User: What is the target, and where does the binder sit?

Model: It is an Smr domain-containing protein from a Chloroflexota bacterium, possibly just one domain. A nanobody covers a mostly helical surface and its adjoining loops. The binding effects described here come from structure prediction: neither structures nor outcomes are measured.

User: Here are the sequences, each numbered sequentially, without antibody numbering.

Target: MADLGTPGEPVLDLHGLRVAEAVRRTNGFLFGEQARGTISVRIVTGHGTGAVKEAIRELLRGHPAVASARPALRTDAAMLVLLKPPRAGRRP

Starting nanobody: QVQLVESGGALVQPGGSLRLSCAASGFTSPIVLVRWYRQAPGKEREWVAGMLVILGTTSYEDSVKGRFTISRDDARNTVYLQMNSLKPEDTAVYYCNVLSDENYWGQGTQVTVSS

Co-folded model of the target and the binder:
């Protein structure tokens, strides 16, 4: 169960996914939401596997669409992600 | 069985170059992260460089930026670390690390940089 976030905030739920699939879906989600101008998203990894959490942490750390990322306040089963705006100079 | 075999470690003079290789085999799940770590005598193992496979993006520990380059040959399932402008402080056992469904480690290859 994810902690409370911003109402209407997009949420990606990775429960039960294998590591490679979780990474693939998260990557697409981040770019897609950035392109739509979304300010923040929530990524739910659950509590069951350290490998998915590790992979998502690494993906978020260096992701071109990510301004910052942090664990949700009451659990580390979700990540709260602020997105960079769409690329400047083309679509303000 | 998953195997990671590092090679290319050697004794070199300061300012020299080496290329380390990590041959990966036996994986049944896609490789997600490839990384190099090192451990100098009397010190904790430390992260050196990493590559997130899906994006091809790379990252480096500050002391090696501009000198080391991580790369991957997908066809050969091999990860490389090109090390240039080597310093005595780079002396360590270098370990390949791969994340797929879990973390896998090689046995390491010794790099010694000495006059």
């Amino acid at each position: 169960m994810a902690d409370l976030g911003t109402p209407g905030e997009p949420v990606l739920d990775l429960h039960g996914l294998r590591v490679a699939e979780a990474v693939r879906r998260t990557n697409g989600f981040l770019f897609g939401e950035q392109a739509r101008g979304t300010i923040s998203v929530r990524i739910v990894t659950g509590h069951g596997t350290g490998a998915v959490k590790e992979a998502i942490r690494e993906l978020l750390r260096g992701h071109p669409a990510v301004a910052s990322a942090r664990p949700a306040l009451r659990t580390d089963a979700a990540m709260l992600v602020l997105l960079k705006p769409p690329r400047a100079g083309r679509r303000p | 069985q998953v195997q990671l075999v590092e090679s290319g470690g050697a004794l070199v003079q300061p300012g020299g170059s080496l290329r380390l290789s990590c041959a990966a085999s036996g994986f049944t799940s896609p490789i997600v992260l490839v990384r190099w770590y090192r451990q100098a005598p009397g010190k904790e193992r430390e992260w050196v460089a990493g590559m997130l496979v899906i994006l091809g993006t790379t990252s480096y520990e500050d002391s090696v930026k501009g000198r080391f380059t991580i790369s991957r040959d997908d066809a050969r399932n091999t990860v490389y670390l090109q090390m240039n402008s080597l310093k005595p402080e780079d002396t360590a056992v270098y370990y390949c690390n791969v994340l797929s469904d879990e973390n896998y480690w090689g046995q390491g290859t010794q790099v010694t940089v000495s006059s």

Each variant alters the nanobody in the incumbent, the best design so far. What does L52I do? This CDR2 leucine rests against target L59.

Model: The modelled interface is essentially unchanged, so the starting design stays. Isoleucine also meets target L59, apparently an even exchange of hydrophobic side chains, although binder D101 gains contacts with target R18 and V19.

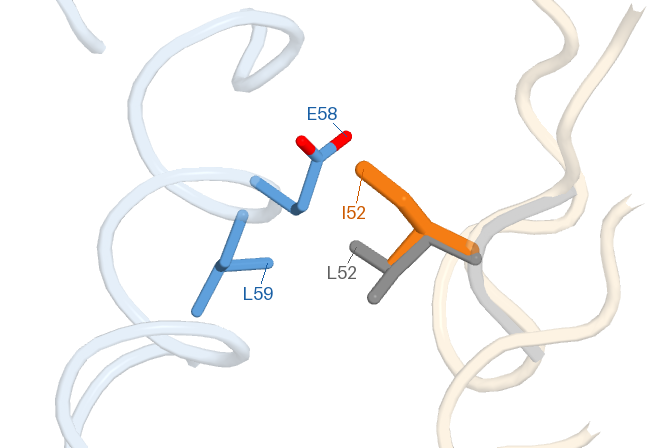
L52I near target E58 and L59, with the old side chain gray, the new one orange and target residues blue. These views use one predicted model apiece and draw its polar contacts as dashes; the description keeps to bonds found in a majority of the models.

User: What about P30L+V32Y+L55F+S100R? P30 touches target A20, V32 covers target V19, A20 and V23, L55 meets target F31 and L59, and S100 grazes target V19.

Model: This variant is far less likely to bind, by the model, and has no reliable placement. Every substitution adds bulk, so crowding is plausible, but no culprit is isolated.

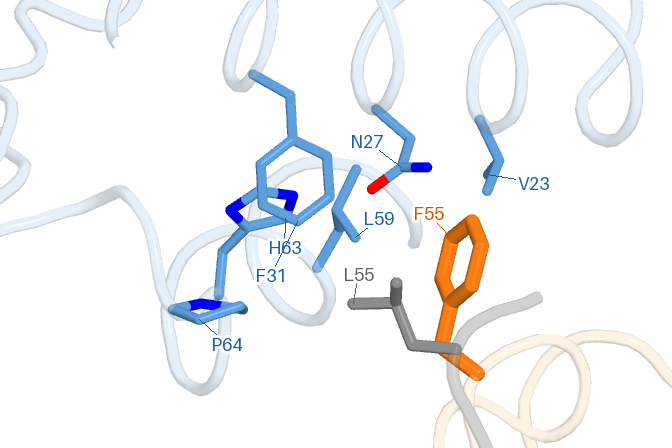
L55F amid target V23, N27, F31 and L59.

User: And L33M+R35I+I54L+D101S? L33 contacts target E58, R35 forms a salt bridge with target E54, I54 lies on target V23, R24 and N27, and D101 skims target R18, V19 and A51.

Model: The combination is computed to be strongly unfavorable, with no dependable pose. Isoleucine cannot replace arginine's charge pairing, which may contribute.

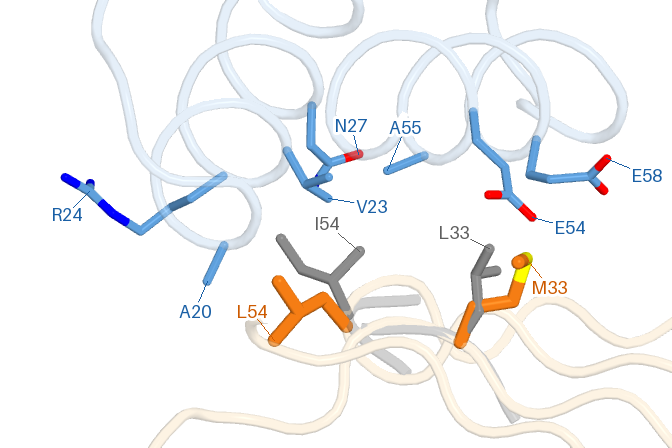
I54L and L33M overlaid on the earlier pose, near target V23, R24, A55 and E58.

User: How does L52V fare, at the leucine touching target L59?

Model: The modelled interface improves, and V52 is carried forward. Valine still reaches target L59. A smaller side chain may fit more easily, though the contacts do not explain the gain.

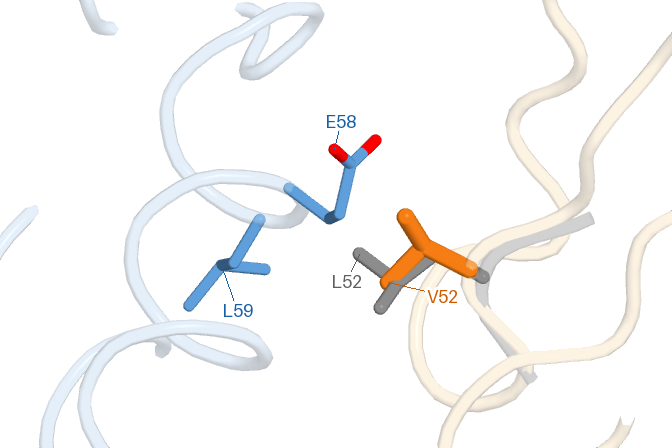
L52V beside target E58 and L59.

User: Consider T57Y+L99I+N103K. T57 brushes target G62, while in CDR3, L99 rests on target E54 and A55, and N103 hydrogen-bonds to target E54.

Model: It is computed to be favorable, and all three join the incumbent. Y57 spreads over target F31, L59, H63 and P64 and hydrogen-bonds to target N27. I99 retains target E54, while K103 forms a salt bridge with that glutamate and touches target A51. Aromatic packing and charge pairing could both help, but their shares are unknown.

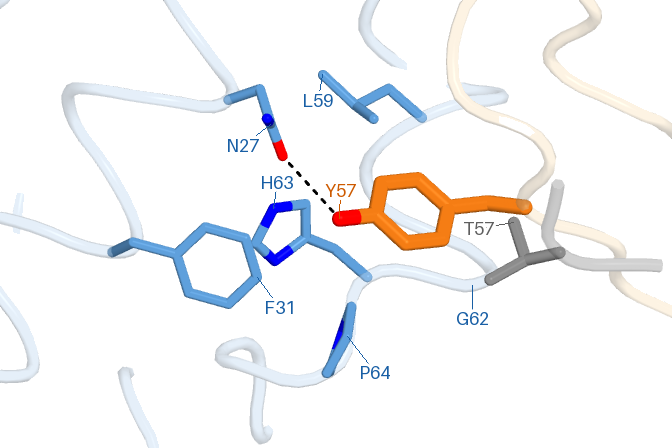
T57Y among target N27, F31, L59, H63 and P64.

User: What happens with L33A+Y57S+I99L+K103N? L33 contacts target A55 and E58, and the others hold the contacts just described.

Model: The modelled interface deteriorates sharply. S57 has no lasting contact, A33 hardly reaches target E58, and N103 trades the salt bridge for a hydrogen bond. L99 regains target A55. Uncovering the patch beneath the tyrosine is a likely cost.

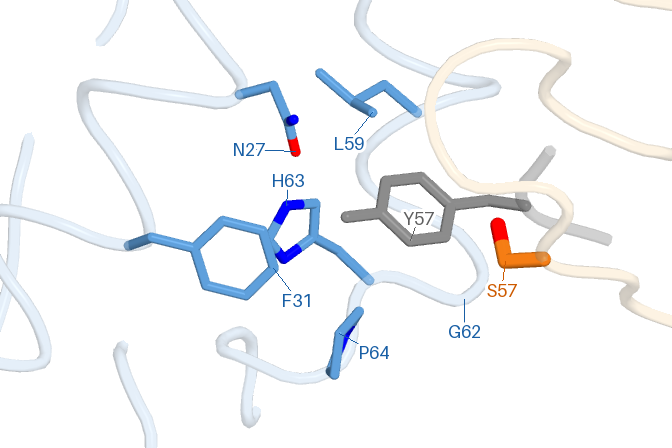
Y57S facing target N27, F31, L59, H63 and P64.

User: And S29T+V52R+L55I+Y57R? S29 grazes target R18, V52 meets target E58 and L59, L55 now lies on target V23 and N27, and Y57 covers the patch around target F31.

Model: By the model, binding becomes much less likely. R57 keeps only target P64, I55 shifts to target L59, and T29 changes little. R52 hydrogen-bonds to the backbone of target E58 and R61, but such bonds probably cannot repay the lost hydrophobic packing.

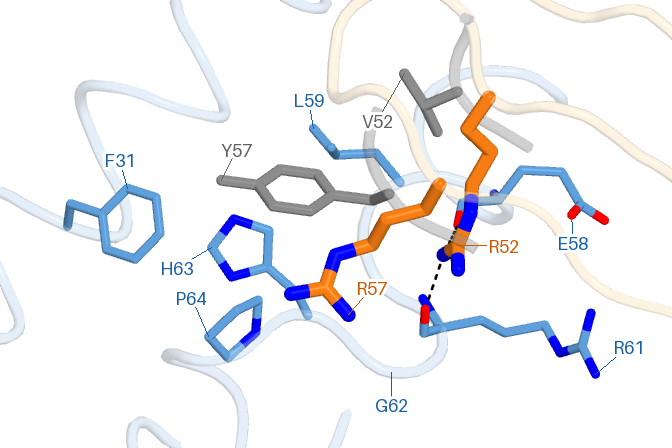
Y57R and V52R near target E58, L59, R61 and P64.

User: What of V32S+V52K+I54M+K103S? V32 and I54 share target A20 and V23, V52 touches target E58 and L59, and K103 pairs with target E54.

Model: These are computed to be very unfavorable, leaving the placement unresolved. Making two hydrophobic contacts polar while removing a salt bridge could explain it.

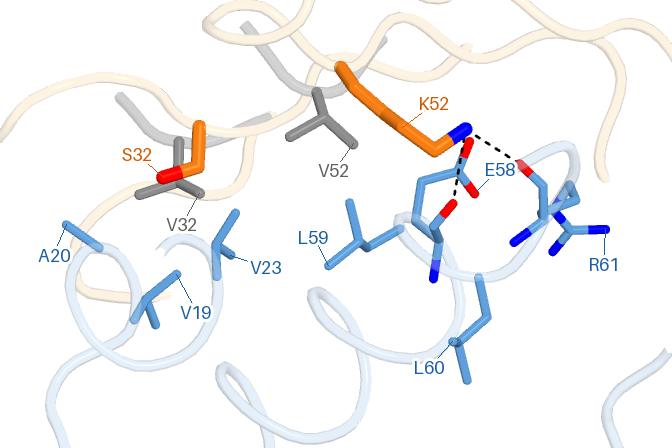
V52K and V32S near target V19, V23, E58 and L59.

User: How about G50N+S59N+D101S? Binder G50 skims target E58, and S59 hydrogen-bonds to it and touches target R61. D101 pairs with target R18 and hydrogen-bonds to the backbone of target V19.

Model: The modelled interface deteriorates. N50 gains a hydrogen bond to target E58, but N59 and S101 make only glancing contacts. Losing the aspartate's interactions may be the main cost, though it is not isolated.

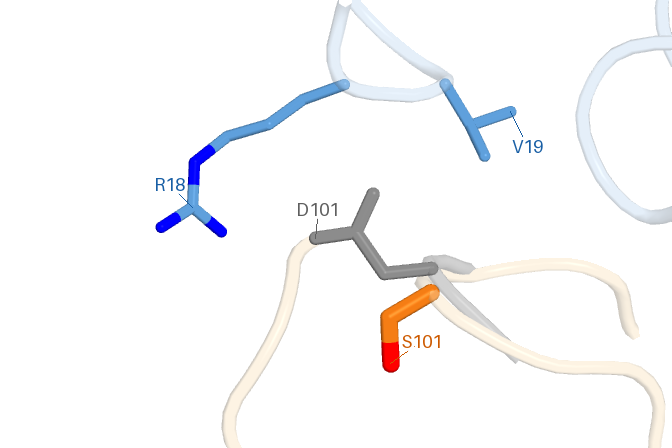
D101S beside target R18 and V19.

User: What does V32Q+I54F+Y57W+K103S do? V32 and I54 lie around target V23, Y57 hydrogen-bonds to target N27, and K103 pairs with target E54.

Model: It is far less likely to bind, by the model. Q32 loses target V23, and F54 loses target A20. W57 keeps the hydrophobic patch without the hydrogen bond, and S103 offers target E54 only a hydrogen bond. Several losses probably accumulate.

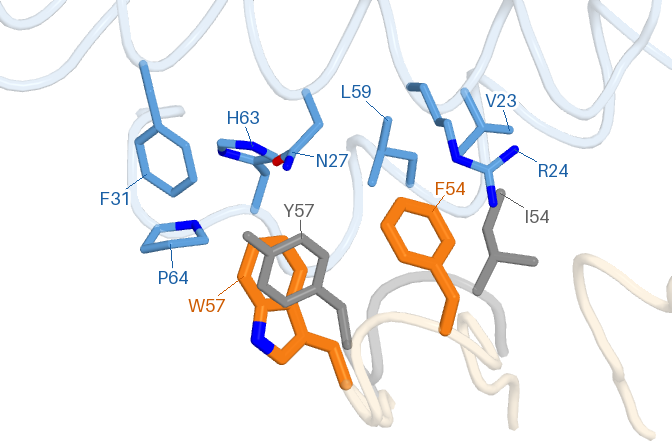
Y57W and I54F near target V23, R24, N27 and F31.

User: And V52L alone, where valine touches target E58 and L59?

Model: Restoring leucine is computed to be unfavorable. It keeps both partners, but binder L33 loses target A55, R35 loses its packing against target E58, and W47 loses its hydrogen bond there. Leucine's shape may displace its neighbors, consistent with the earlier comparison.

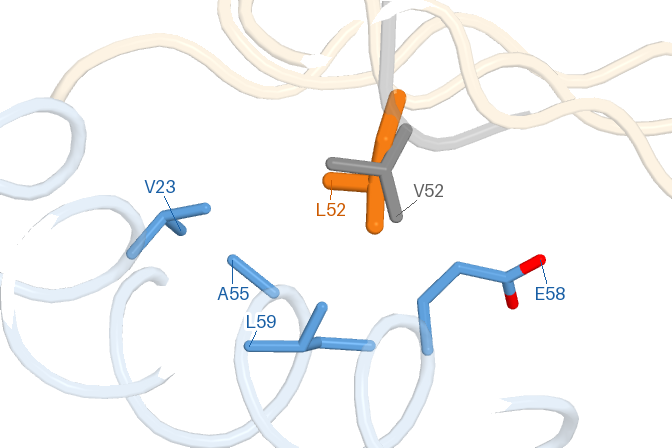
V52L among target V23, A55, E58 and L59.

User: Consider L33F+Y57S+S59Q+K103H. L33 meets target A55 and E58, Y57 the patch around target F31, S59 target E58 and R61, and K103 target A51 and E54.

Model: The modelled interface deteriorates greatly, and the pose moves. F33 keeps its partners, but S57 and H103 lose steady contact and Q59 only brushes target G62. Binder R35 also loses its salt bridge to target E54, gaining one to E58. Removing the tyrosine and lysine together probably loosens the fit.

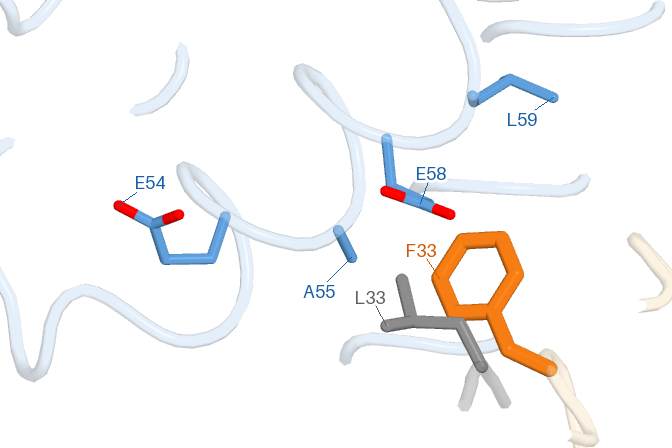
L33F near target E54, A55, E58 and L59.

User: What about V52T+S59G+S100L? V52 rests on target E58 and L59, S59 on target E58 and R61, and S100 grazes target V19.

Model: Binding is much less likely, by the model. T52 makes only faint contact, G59 nothing steady, and L100 adds little. Binder D101 also loses target R18. Threonine resembles valine in shape, so its polarity may matter, though other substitutions accompany it.

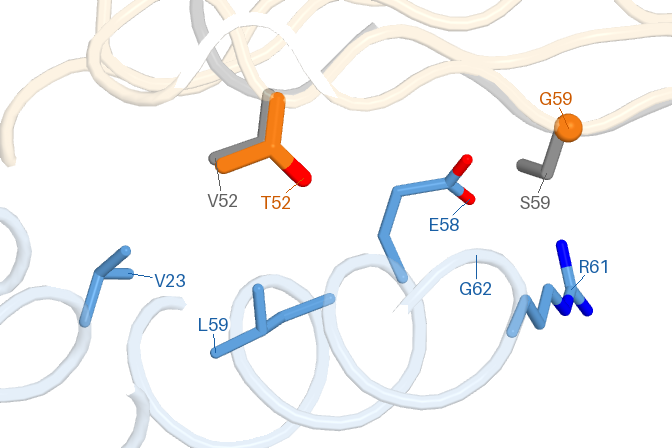
V52T and S59G near target E58, L59 and R61.

User: And L33A+V52I+S100D+E102R? L33 touches target A55 and E58, V52 target E58 and L59, S100 skims target V19, and E102 has no steady partner.

Model: The set is computed to be favorable and becomes the incumbent. I52 keeps valine's partners, A33 withdraws from contact, and D100 and R102 only graze the target. Binder R35 gains a salt bridge to target E58, and I99 reaches target A55. The alanine may make room for them, but no variant isolates that effect.

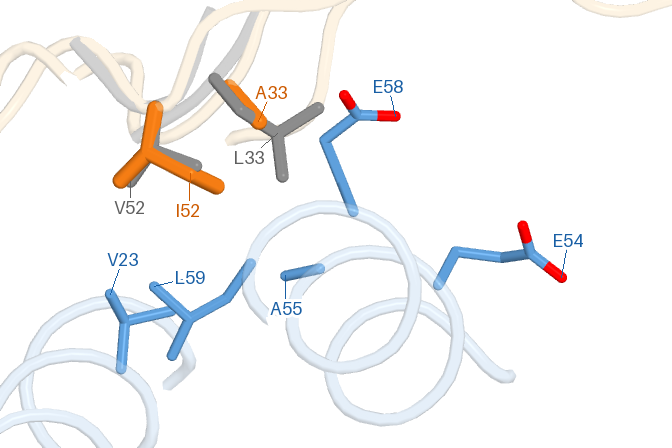
V52I and L33A near target A55, E58 and L59.

User: How does Y57F+S59E+D100F fare? Y57 and S59 hydrogen-bond to target N27 and E58 respectively, and D100 brushes target V19.

Model: The modelled interface deteriorates. F57 retains the hydrophobic patch but lacks the hydroxyl for target N27. E59 moves to target R61 and G62, and F100 stays marginal. Binder R35 loses its bridge to target E58, and D101 loses its backbone hydrogen bond, so the cost may be shared.

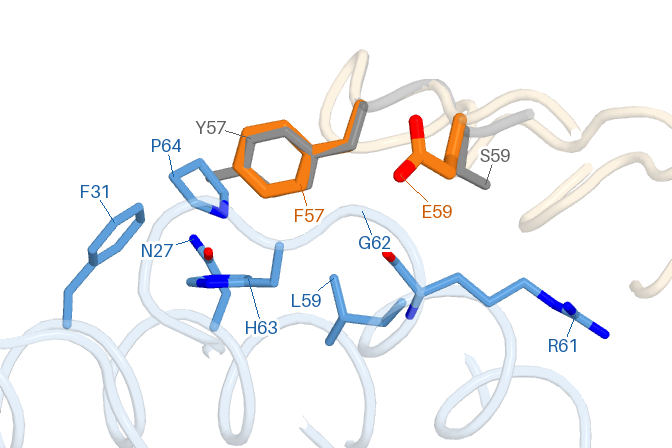
Y57F and S59E near target N27, F31, R61 and G62.

User: What about S59T, given serine's contacts with target E58 and R61?

Model: The computed effect is roughly neutral, so serine stays. Threonine rests on target R61 and G62 without the hydrogen bond, suggesting that this bond is replaceable.

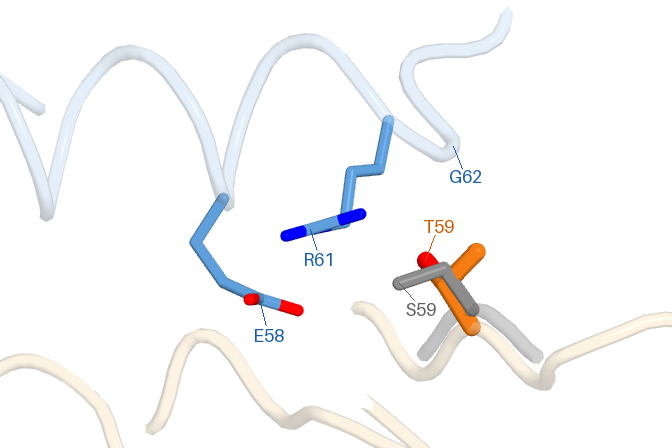
S59T beside target E58, R61 and G62.

User: And I52D+I54L+L55Y+D100E? I52 meets target E58 and L59, I54 and L55 lie around target V23, and D100 grazes target V19.

Model: It is computed to be highly unfavorable, and no credible pose emerges. Aspartate would put a negative charge beside target E58 and hydrophobic L59, one plausible cause among several.

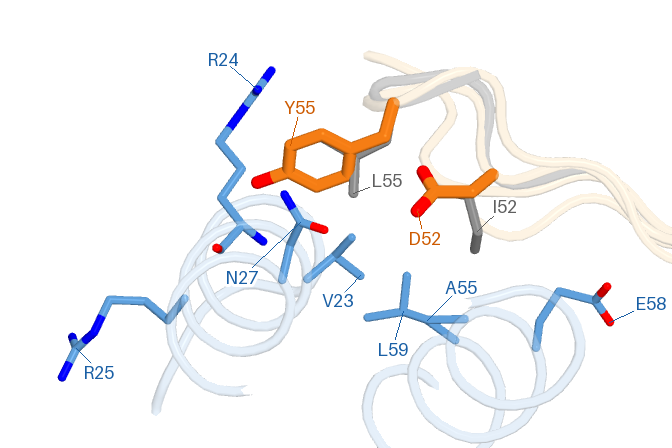
L55Y and I52D overlaid on the earlier pose, near target V23, N27, E58 and L59.

User: What does T58Y+D101E+R102H+K103R do? T58 skims target G62, D101 holds target R18 and V19, R102 brushes target A51, and K103 now rests on target G50, A51 and E54.

Model: By the model, it is about as likely to bind, and the incumbent stands. E101 preserves the salt bridge and backbone bond, R103 adds a hydrogen bond to the backbone of target T49, and Y58 and H102 remain peripheral. Conserving the charges at binder 101 and 103 probably explains the tolerance.

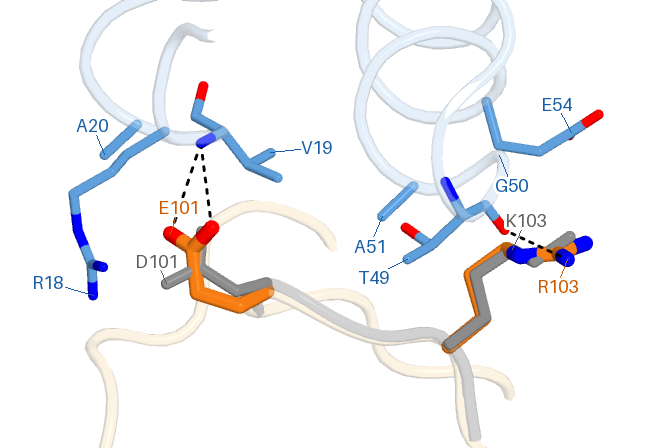
D101E and K103R near target R18, V19, T49 and E54.

User: And R35L+G50Y+D101R+R102Y? R35 bridges target E54 and E58, D101 pairs with target R18, and binder G50 and R102 graze target E58 and A51 respectively.

Model: The modelled interface deteriorates severely, with no trustworthy placement. Leucine cannot form salt bridges, and R101 would face another arginine, so lost charge complementarity is a likely contributor.

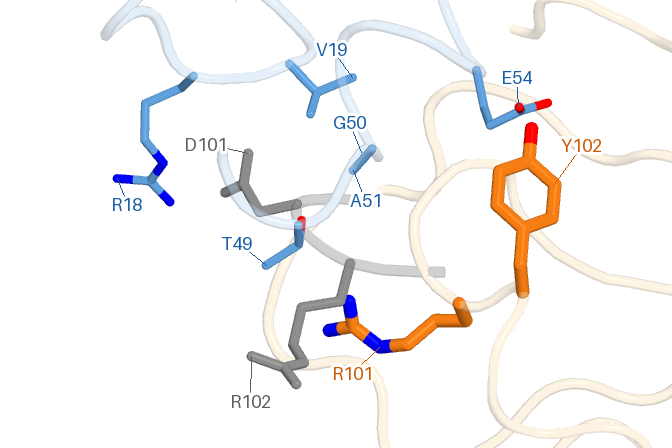
D101R and R102Y overlaid on the earlier pose, near target R18, V19 and A51.

User: Which design is best overall?

Model: The incumbent from L33A+V52I+S100D+E102R, which differs from the start by L33A+L52I+T57Y+L99I+S100D+E102R+N103K. It is far more likely to bind than the start, by the model, and its interface is confidently predicted.

Sequence: QVQLVESGGALVQPGGSLRLSCAASGFTSPIVAVRWYRQAPGKEREWVAGMIVILGYTSYEDSVKGRFTISRDDARNTVYLQMNSLKPEDTAVYYCNVIDDRKYWGQGTQVTVSS

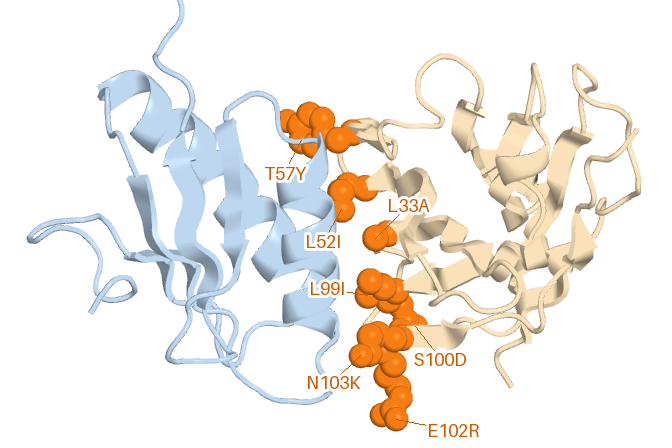
The final complex, with the target pale blue, the binder pale orange and side chains that differ from the start as orange spheres.

User: What does this target want from a binder?

Model: The predictions favor a hydrophobic center bordered by matched charges, though most evidence comes from combined substitutions. Binder V32, I54 and L55 cover the area around target V23, and valine or isoleucine at 52 meets target L59. Tyrosine at 57 covers target F31, L59, H63 and P64 while hydrogen-bonding to target N27.

Around these, the predictions favor binder R35 against target E54 and E58, an acid at 101 against target R18, and lysine or arginine at 103 near target E54. Binder I99 covers target A51 and A55, W47 hydrogen-bonds to target E58, and serine or threonine suits binder 59.

They disfavor variants that put polar or charged residues at binder 32 or 52, replace Y57, or remove the charges at 35, 101 or 103.